# Side-chain swaps in a minibinder against a DinB-like protein

A binder for this site has to meet charged side chains, histidines and small nonpolar patches on one surface, and every polar group it buries needs a partner to replace the lost water. The target is a DinB-like domain-containing protein from Chloroflexota, possibly a single domain of it, and the binder is a 79-residue helical minibinder. All structures and outcomes here are computed, and none is measured.

Target sequence: MTTGKNAHLNTSLSVRMELLSILNGMDYCLDWKSDPSEWSARELVYHILDTPLGGVHNLVKGILTGEITEYDLWADLTNVTPERAGYDIDQVVADIEQLFQELDDSIGGASDEDIETKMVMMHQKTAGYDEERSLRTILDRTLTVHMRGHLTQLLQVKKALGI

Starting binder: MLSFDELRELLAEALEAAGVKANDDDIQPVVDFIYDRSESGREQIEAAEKLLAKAESPKIKAVLEAALRVVREYERRSQ

Computed backbone of the complex, before any changes:
């Protein structure tokens, strides 16, 4: 009966496990760039974790509680703060695991009706448009398009390193 | 009309051919806008025109101009 949210939970686990798998062996090359115009692994990770701004886990929770009725989406921010620039791989992995644990808790606690019907206003700050999005659309786009697209990018970084 | 993946691929190719430096993060919001508002090739053209009319960033304008060329060419060849 709850096949929709179970699909999101399965996708969330798949993305988490793939992201962690790709980062294996990258302890000393988080900041390497194949070209000055490309993003490093650290930049890709923190872009994933804080896009939409504040992280999808906090967005989903805020939509479900009614505390969030609109959000900004910046497609072009790395979100690497001075503190994050100094994090070792263990802290990066911890941040990944925290995001996905909190996301999974919120999805698991939600009704299928809330996922299908809760609407918020998205402000696309990079391209300059607004649109209403359902929670379902937010989950689909974030997990299956945005994050997976950047996992492909991250694999290319790893391939370029030769590892 | 162009599928999501076809639009994304053709737009990336058009931008490379035009020498416009745009990464996936510049391209994706434009593809999303056009695809989500369209059920036909004509509607893809209209969505691209609508967003281009509001665009203020030179890079986003360039991405949208390339997108408009792509959807127009596809619709022309599909007739």
């Amino acid at each position: 009966m709850t096949t929709g949210k179970n699909a999101h939970l399965n996708t969330s686990l798949s993305v988490r496990m793939e992201l962690l798998s790709i980062l294996n062996g990258m302890d000393y090359c988080l900041d390497w760039k194949s070209d000055p115009s490309e993003w490093s692994a650290r930049e890709l990770v923190y872009h994933i974790l804080d896009t939409p701004l504040g992280g999808v886990h906090n967005l989903v929770k805020g939509i479900l509680t009614g505390e969030i009725t609109e959000y900004d989406l910046w497609a072009d921010l790395t979100n690497v703060t001075p503190e994050r620039a100094g994090y070792d791989i263990d802290q990066v992995v911890a941040d990944i695991e925290q995001l996905f644990q909190e996301l999974d808790d919120s999805i698991g606690g939600a009704s299928d009706e809330d996922i299908e019907t809760k609407m918020v206003m998205m402000h696309q700050k990079t391209a300059g448009y607004d649109e209403e999005r359902s929670l379902r659309t937010i989950l689909d786009r974030t997990l299956t398009v945005h994050m997976r697209g950047h996992l492909t990018q991250l694999l290319q970084v790893k391939k370029a390193l030769g590892i | 009309m162009l599928s999501f993946d076809e639009l994304r691929e053709l737009l990336a190719e058009a931008l490379e051919a035009a020498g416009v430096k745009a990464n996936d993060d510049d391209i994706q919001p434009v593809v999303d806008f056009i695809y989500d508002r369209s059920e036909s090739g004509r509607e893809q053209i209209e969505a691209a025109e609508k967003l281009l009319a509001k665009a203020e960033s030179p890079k986003i304008k360039a991405v949208l101009e390339a997108a408009l060329r792509v959807v127009r060419e596809y619709e022309r060849r599909s007739q």

Each trial is compared with the working design, the best variant up to that point. Swaps always refer to binder positions.

## Trial 1: F33Y/V63I

Binder Phe33, in helix 2, rests against target Tyr129, while binder Val63, in helix 4, has no lasting contact with the target. Predicted binding is essentially unchanged. The tyrosine keeps the same partner and the isoleucine stays off the interface, so the starting sequence remains the working design.

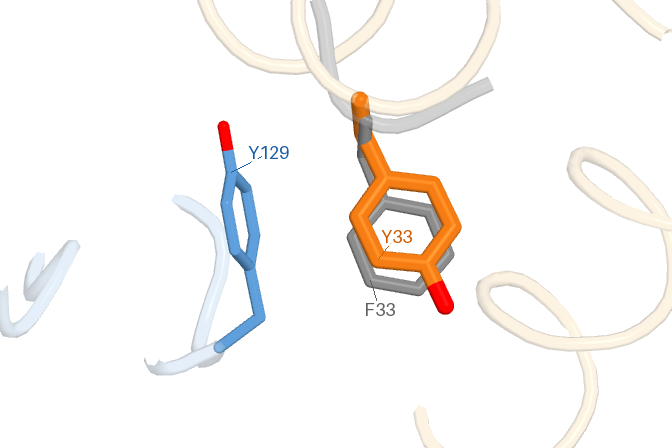
F33Y beside target Tyr129, with the old side chain in gray, the new one in orange and the target in blue. Only one of the repeated predictions is pictured each time, with dashes for its possible hydrogen bonds; the text counts only contacts that most of the models share.

## Trial 2: F33Y

This swap alone adds a hydroxyl to the binder ring that meets target Tyr129. The calculation shows no real preference. Packing persists, suggesting that the hydroxyl contributes little, and the binder keeps Phe33.

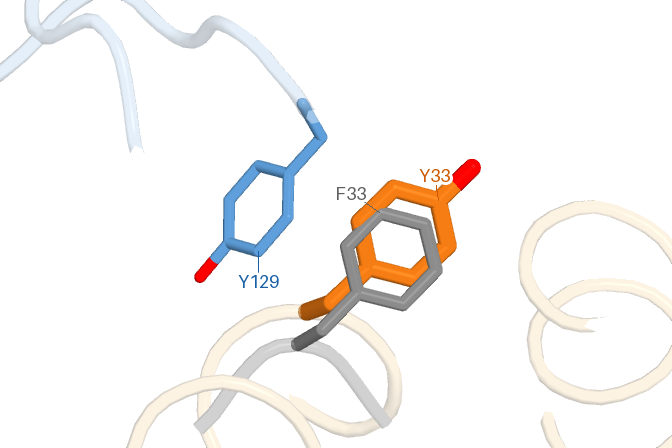
F33Y next to target Tyr129.

## Trial 3: D26F/D36Y

In binder helix 2, Asp26 only grazes target Thr126. Binder Asp36 forms a salt bridge with target Arg141 but lies near the like charge of target Glu131. The variant is predicted to bind more tightly and becomes the working design.

The new Phe26 lies against target Asp76 and Thr126, and the new Tyr36 against target Arg141. Binder Phe4 also gains contact with target Val145, and binder Pro29 with target Ala75. A ring spanning two target loops plausibly helps, although this trial does not separate the swaps.

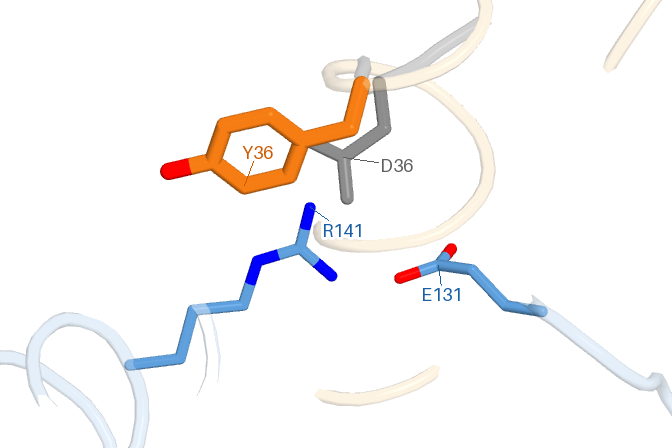
D36Y with target Glu131 and Arg141.

## Trial 4: D24V

Binder Asp24, in helix 2, makes only marginal contact with target Gly149 and Gln153. Predicted binding is much stronger with valine, and the swap is carried forward.

The valine packs against target Val145, Gly149 and His150. Binder Lys21 gains polar contacts with target Ser37 and Glu38, and binder Asp25 a hydrogen bond to target His146, while some packing elsewhere lapses. Glycine leaves room on a helix surface, and a compact nonpolar group probably fills it without the cost of dehydrating a carboxylate.

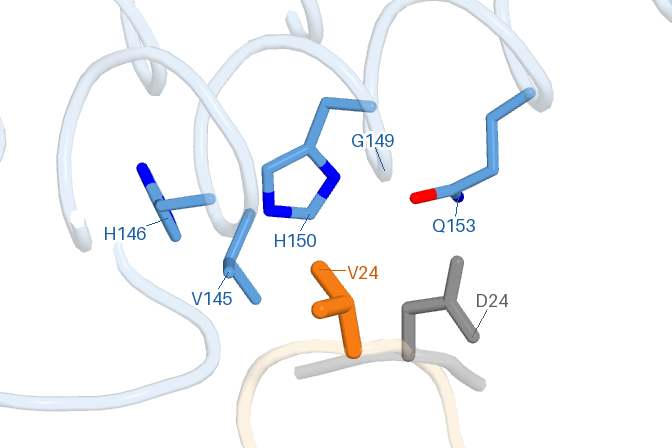
D24V with target Val145, His146, Gly149, His150 and Gln153.

## Trial 5: D32E/S57N

Binder Asp32, in helix 2, pairs with target Arg141, and Ser57, in a binder loop, has no consistent target partner. The double swap outperforms the working design in silico and replaces it.

The glutamate forms salt bridges with target Arg133 and Arg141 and packs against the latter, while the asparagine just brushes target Thr126. Either swap could account for the gain.

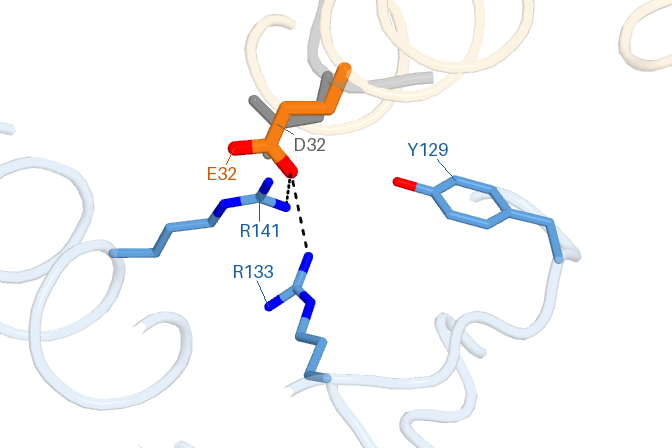
D32E with target Tyr129, Arg133 and Arg141.

## Trial 6: E32D/Y36D

Both helix 2 positions return to aspartate. Beforehand, binder Glu32 bridges target Arg133 and Arg141, and binder Tyr36 leans on the second of these. The calculation favors the variant, which becomes the working design.

Binder Asp32 holds both salt bridges, so glutamate's extra length appears unnecessary. Binder Asp36 regains its salt bridge to target Arg141, despite lying against target Glu131. Binder Phe4 now packs against target Arg141 and Val145, and binder Val24 reaches target His146. Charge pairing may outweigh the nearby repulsion, though neither swap is tested alone.

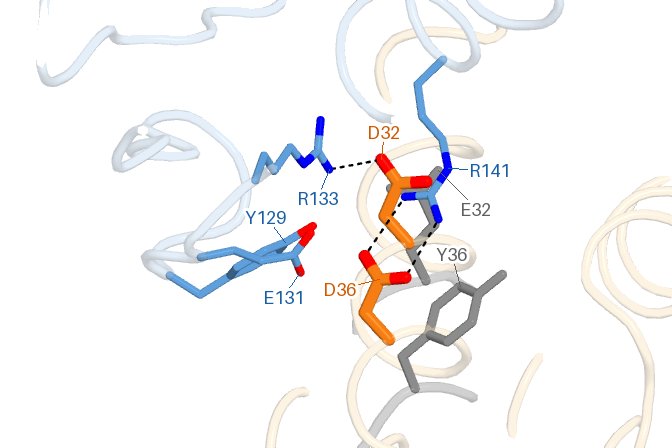
E32D/Y36D with target Tyr129, Glu131, Arg133 and Arg141.

## Trial 7: F4Y

Phe4, in binder helix 1, covers target Arg141 and Val145. Tyrosine leaves predicted binding about where it was and is not adopted. Its ring meets the same residues, and the hydroxyl finds no evident partner.

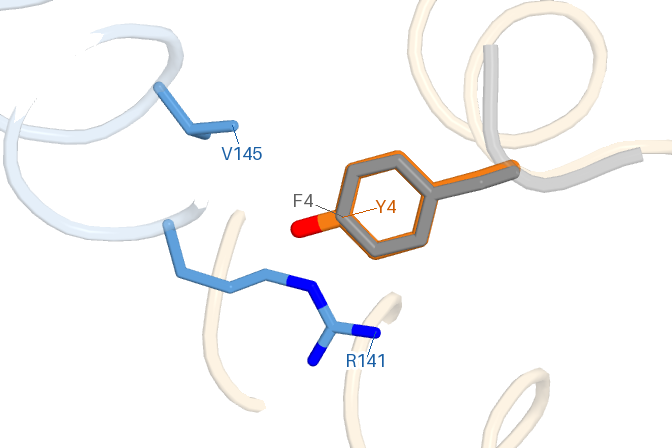
F4Y with target Arg141 and Val145.

## Trial 8: F4W/V24L

Two nonpolar binder residues grow: Phe4, which touches target Arg141 and Val145, and Val24, which sits among target Val145, His146, Gly149 and His150. The variant is expected to be a weaker binder and is set aside.

The tryptophan loses target Arg141 and the leucine loses target Val145. Binder Asp25 and Asp36 also give up some packing. One or both larger side chains may keep the binder from seating closely.

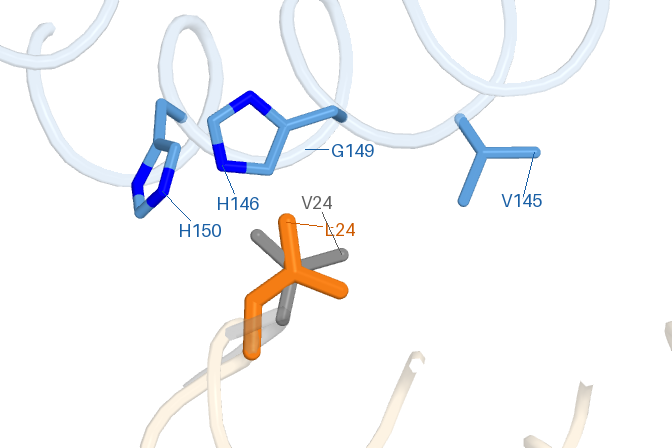
V24L with target Val145, His146, Gly149 and His150.

## Trial 9: P29D/D32E

Binder Pro29, in helix 2, nestles among target Gln124, Ala127 and Tyr129, and its backbone hydrogen-bonds to that tyrosine. Binder Asp32 pairs with target Arg133 and Arg141. Predicted binding is far weaker, and the working design stands.

The variant cannot be placed reliably, so its contacts are unknown. Because an earlier working design accommodates Glu32, the likelier cause is the charge introduced into proline's largely nonpolar niche.

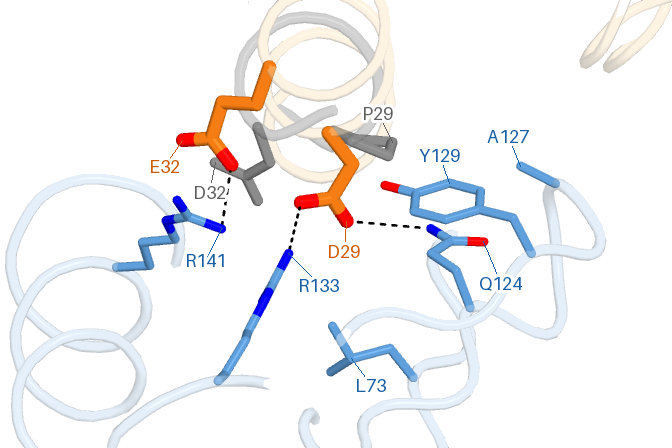
P29D/D32E with target Leu73, Gln124, Ala127, Tyr129, Arg133 and Arg141.

## Trial 10: P29A/I60S

These swaps shrink binder Pro29, which contacts target Gln124, Ala127 and Tyr129, and binder Ile60, which reaches from helix 4 to target Thr126 and Ala127. The pair is strongly disfavored by the calculation and is dropped.

The alanine keeps the backbone hydrogen bond but packs only against target Gln124, and the serine makes no stable contact. Binder Val24 loses much of its packing, despite new contacts from binder Asn23 and Phe26. Removing nonpolar surface around the target loop probably lets the binder shift.

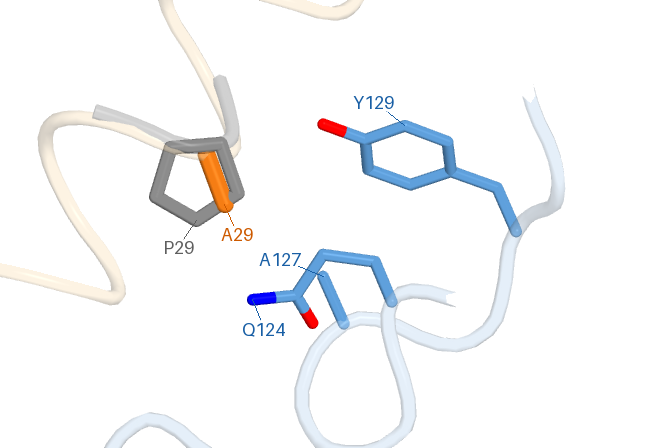
P29A with target Gln124, Ala127 and Tyr129.

## Trial 11: N23F/I60S

Asn23, in a binder loop, skims target His150 and Gln153, while binder Ile60 rests on target Thr126 and Ala127. The variant is predicted to bind far more weakly and is not kept.

No dependable arrangement of the complex emerges. Both variants containing I60S fare badly, which hints that the isoleucine matters, but each carries a second swap.

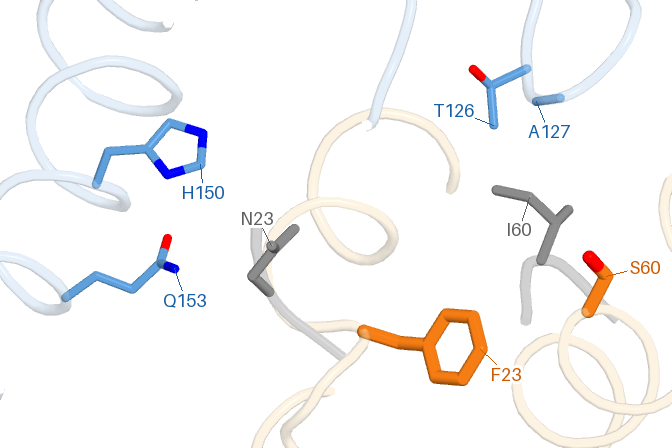
N23F/I60S laid onto the working design's pose, with target Thr126, Ala127, His150 and Gln153.

## Trial 12: N23M/N57I

Two binder loop asparagines become nonpolar: Asn23, lightly touching target His150 and Gln153, and Asn57, lightly touching target Thr126. This variant underperforms in silico by a wide margin and is discarded.

Its position on the target is uncertain, and such faint original contacts do not explain the loss. Asparagine may support loop conformations that the replacements adopt less readily.

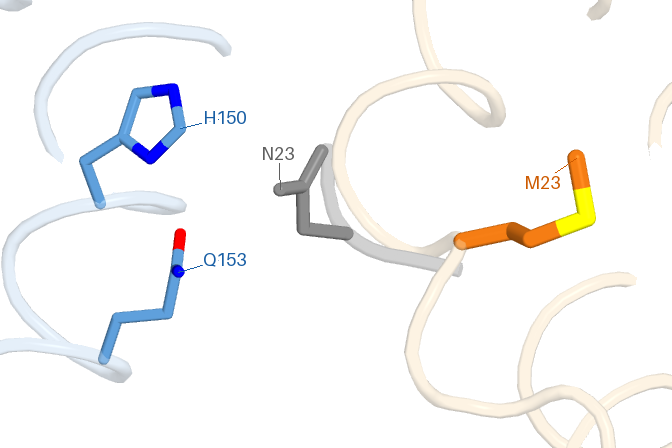
N23M superimposed on the working design's pose, with target His150 and Gln153.

## Trial 13: D25H/F33Q

Binder Asp25, in helix 2, hydrogen-bonds to target His47, His146 and His150 and packs against target His47 and Ala75. Binder Phe33 meets target Tyr129. The calculation heavily disfavors the swaps, and neither is retained.

There is no trustworthy model of the new contacts. A bulkier, mostly neutral imidazole is probably a poor substitute for a carboxylate among histidines, and losing the phenyl ring may add to the cost.

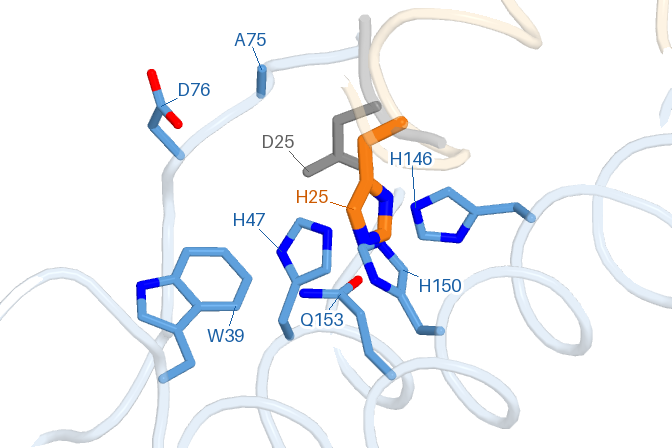
D25H overlaid on the working design's pose, with target residues including His47, Ala75, His146 and His150.

## Trial 14: Q28Y/F33M

Binder Gln28, in helix 2, hydrogen-bonds to the backbone of target Arg141 and lies along target Val145 and His146. Binder Phe33 contacts target Tyr129. The result is expected to be a much weaker binder, so the working design stays.

The new tyrosine hydrogen-bonds to target Arg133 and packs against target Arg141 and Val145, and the methionine still meets target Tyr129. However, binder Pro29 loses its backbone hydrogen bond, binder Asp36 loses its salt bridge, and binder Asp32 approaches the like charge of target Glu131. The large ring may disturb this polar network, though the methionine could share responsibility.

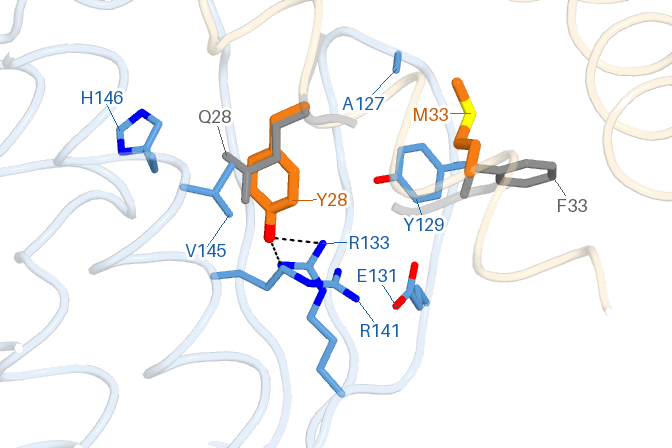
Q28Y/F33M with target residues including Tyr129, Arg133, Arg141, Val145 and His146.

## Trial 15: D25T/N57Y

Binder Asp25 engages target His47, His146 and His150, whereas binder Asn57 scarcely reaches target Thr126. Predicted binding is weaker, and the pair is left behind.

The threonine touches only target Ala75, with no hydrogen bonds to the histidines. The tyrosine adds packing against target Asp76 and Thr126, apparently too little to offset those bonds and the packing lost by binder Val24, Phe26 and Pro29.

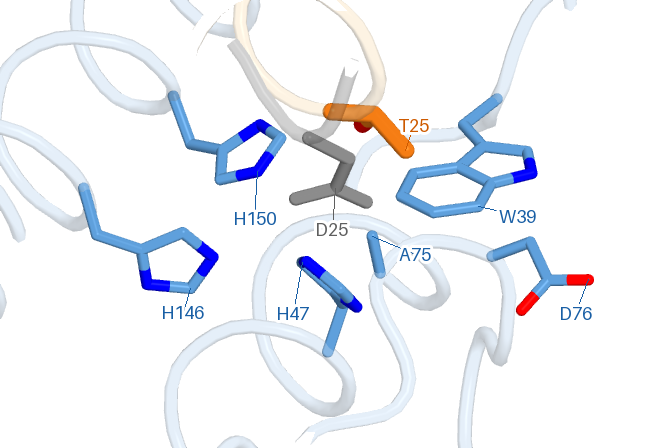
D25T with target Trp39, His47, Ala75, Asp76, His146 and His150.

## Trial 16: F33P/I60H

Binder Phe33 sits against target Tyr129, and binder Ile60 against target Thr126 and Ala127. In silico, the variant greatly underperforms the working design, which is retained.

The proline still touches target Tyr129, but the histidine keeps only target Ala127. Binder Phe26 loses target Thr126, and binder Pro29 loses target Ala127 and its backbone hydrogen bond. A proline this far into helix 2 likely distorts it, and histidine may fit the target loop less well than isoleucine.

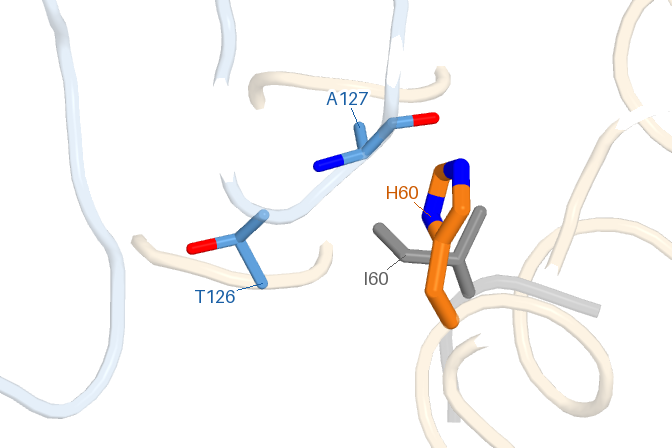
I60H with target Thr126 and Ala127.

## Trial 17: Q28L/P29D

Binder Gln28 bonds to the backbone of target Arg141, and binder Pro29 fits against target Gln124, Ala127 and Tyr129. Much weaker binding is predicted, and the swaps are rejected.

The calculation settles on no convincing placement. Leucine cannot make glutamine's side-chain hydrogen bond, and the same uncertainty in both P29D variants suggests that aspartate suits position 29 poorly.

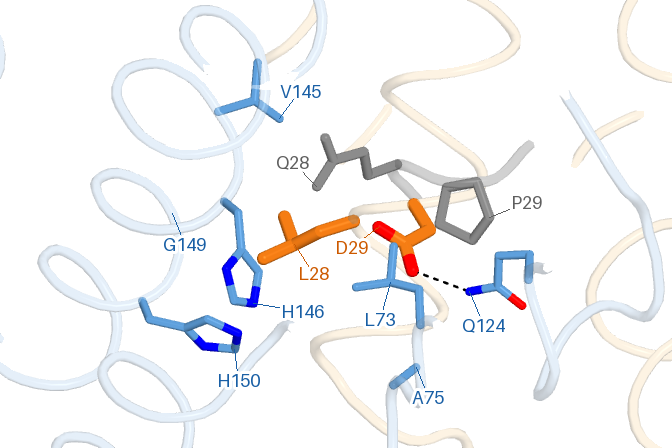
Q28L/P29D with target residues including Leu73, Gln124, Val145 and His146.

## Trial 18: F33Y

Binder Phe33 still contacts target Tyr129, now within a design altered at other positions. Predicted binding is about the same, and phenylalanine stays. The tyrosine preserves the contact, again suggesting that either ring serves.

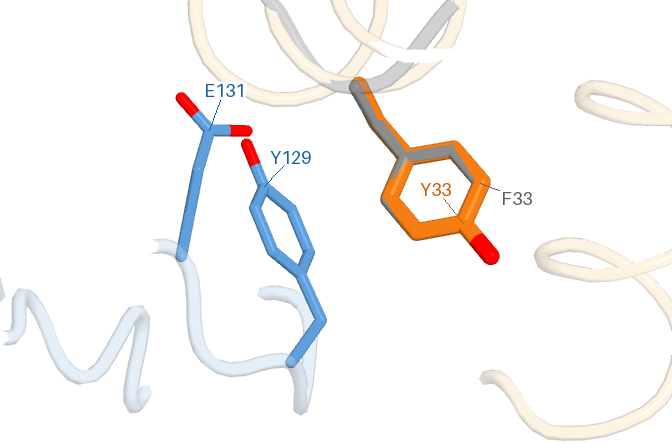
F33Y with target Tyr129 and Glu131.

## The resulting design and its interface

The best design overall comes from trial 6 and differs from the start by D24V/D26F/S57N. It is predicted to bind far more tightly than the start, and its interface is modelled with confidence.

Final binder: MLSFDELRELLAEALEAAGVKANVDFIQPVVDFIYDRSESGREQIEAAEKLLAKAENPKIKAVLEAALRVVREYERRSQ

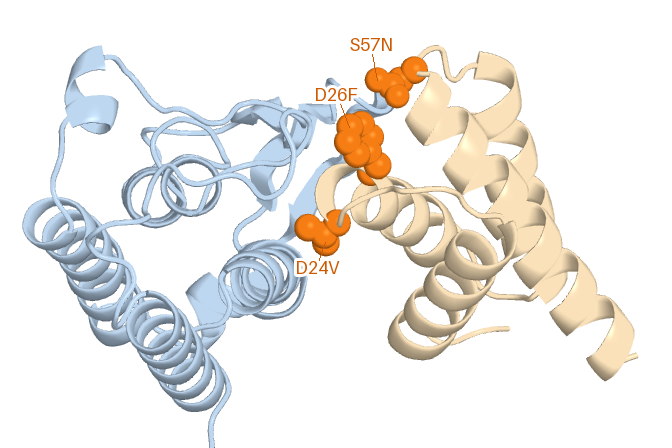
The whole final complex, with the target in pale blue, the binder in pale orange and side chains that differ from the start as orange spheres.

The predictions favor an interface carried mainly by binder helix 2. At one end, they favor a compact nonpolar Val24 over target Gly149, the only gain traced to a single swap. Next to it, binder Asp25 offers a carboxylate to target His47, His146 and His150, and binder Phe26 lays a ring across target Asp76 and Thr126. Binder Gln28 supplies an amide to the target backbone, and binder Pro29 a small nonpolar ring beside target Tyr129, which position 33 meets about equally well with phenylalanine or tyrosine.

Further along, the favored pattern is complementary charge: binder Asp32 faces target Arg133 and Arg141, binder Asp36 also pairs with the latter, and binder Arg37 pairs with target Glu131. The other helices add nonpolar support, with binder Phe4 on target Arg141 and Val145, binder Leu51 on target Tyr129, and binder Ile60 on target Thr126 and Ala127. Binder Arg37 and Leu51 are never varied, so their roles rest on modelled contacts alone.

The predictions disfavor variants that replace binder Asp25, Gln28 or Pro29, enlarge positions 4 and 24 together, remove the aromatic ring at 33, make position 60 polar, or put large hydrophobic groups in place of the loop asparagines. These cautions all come from paired swaps, so each position's share remains an inference.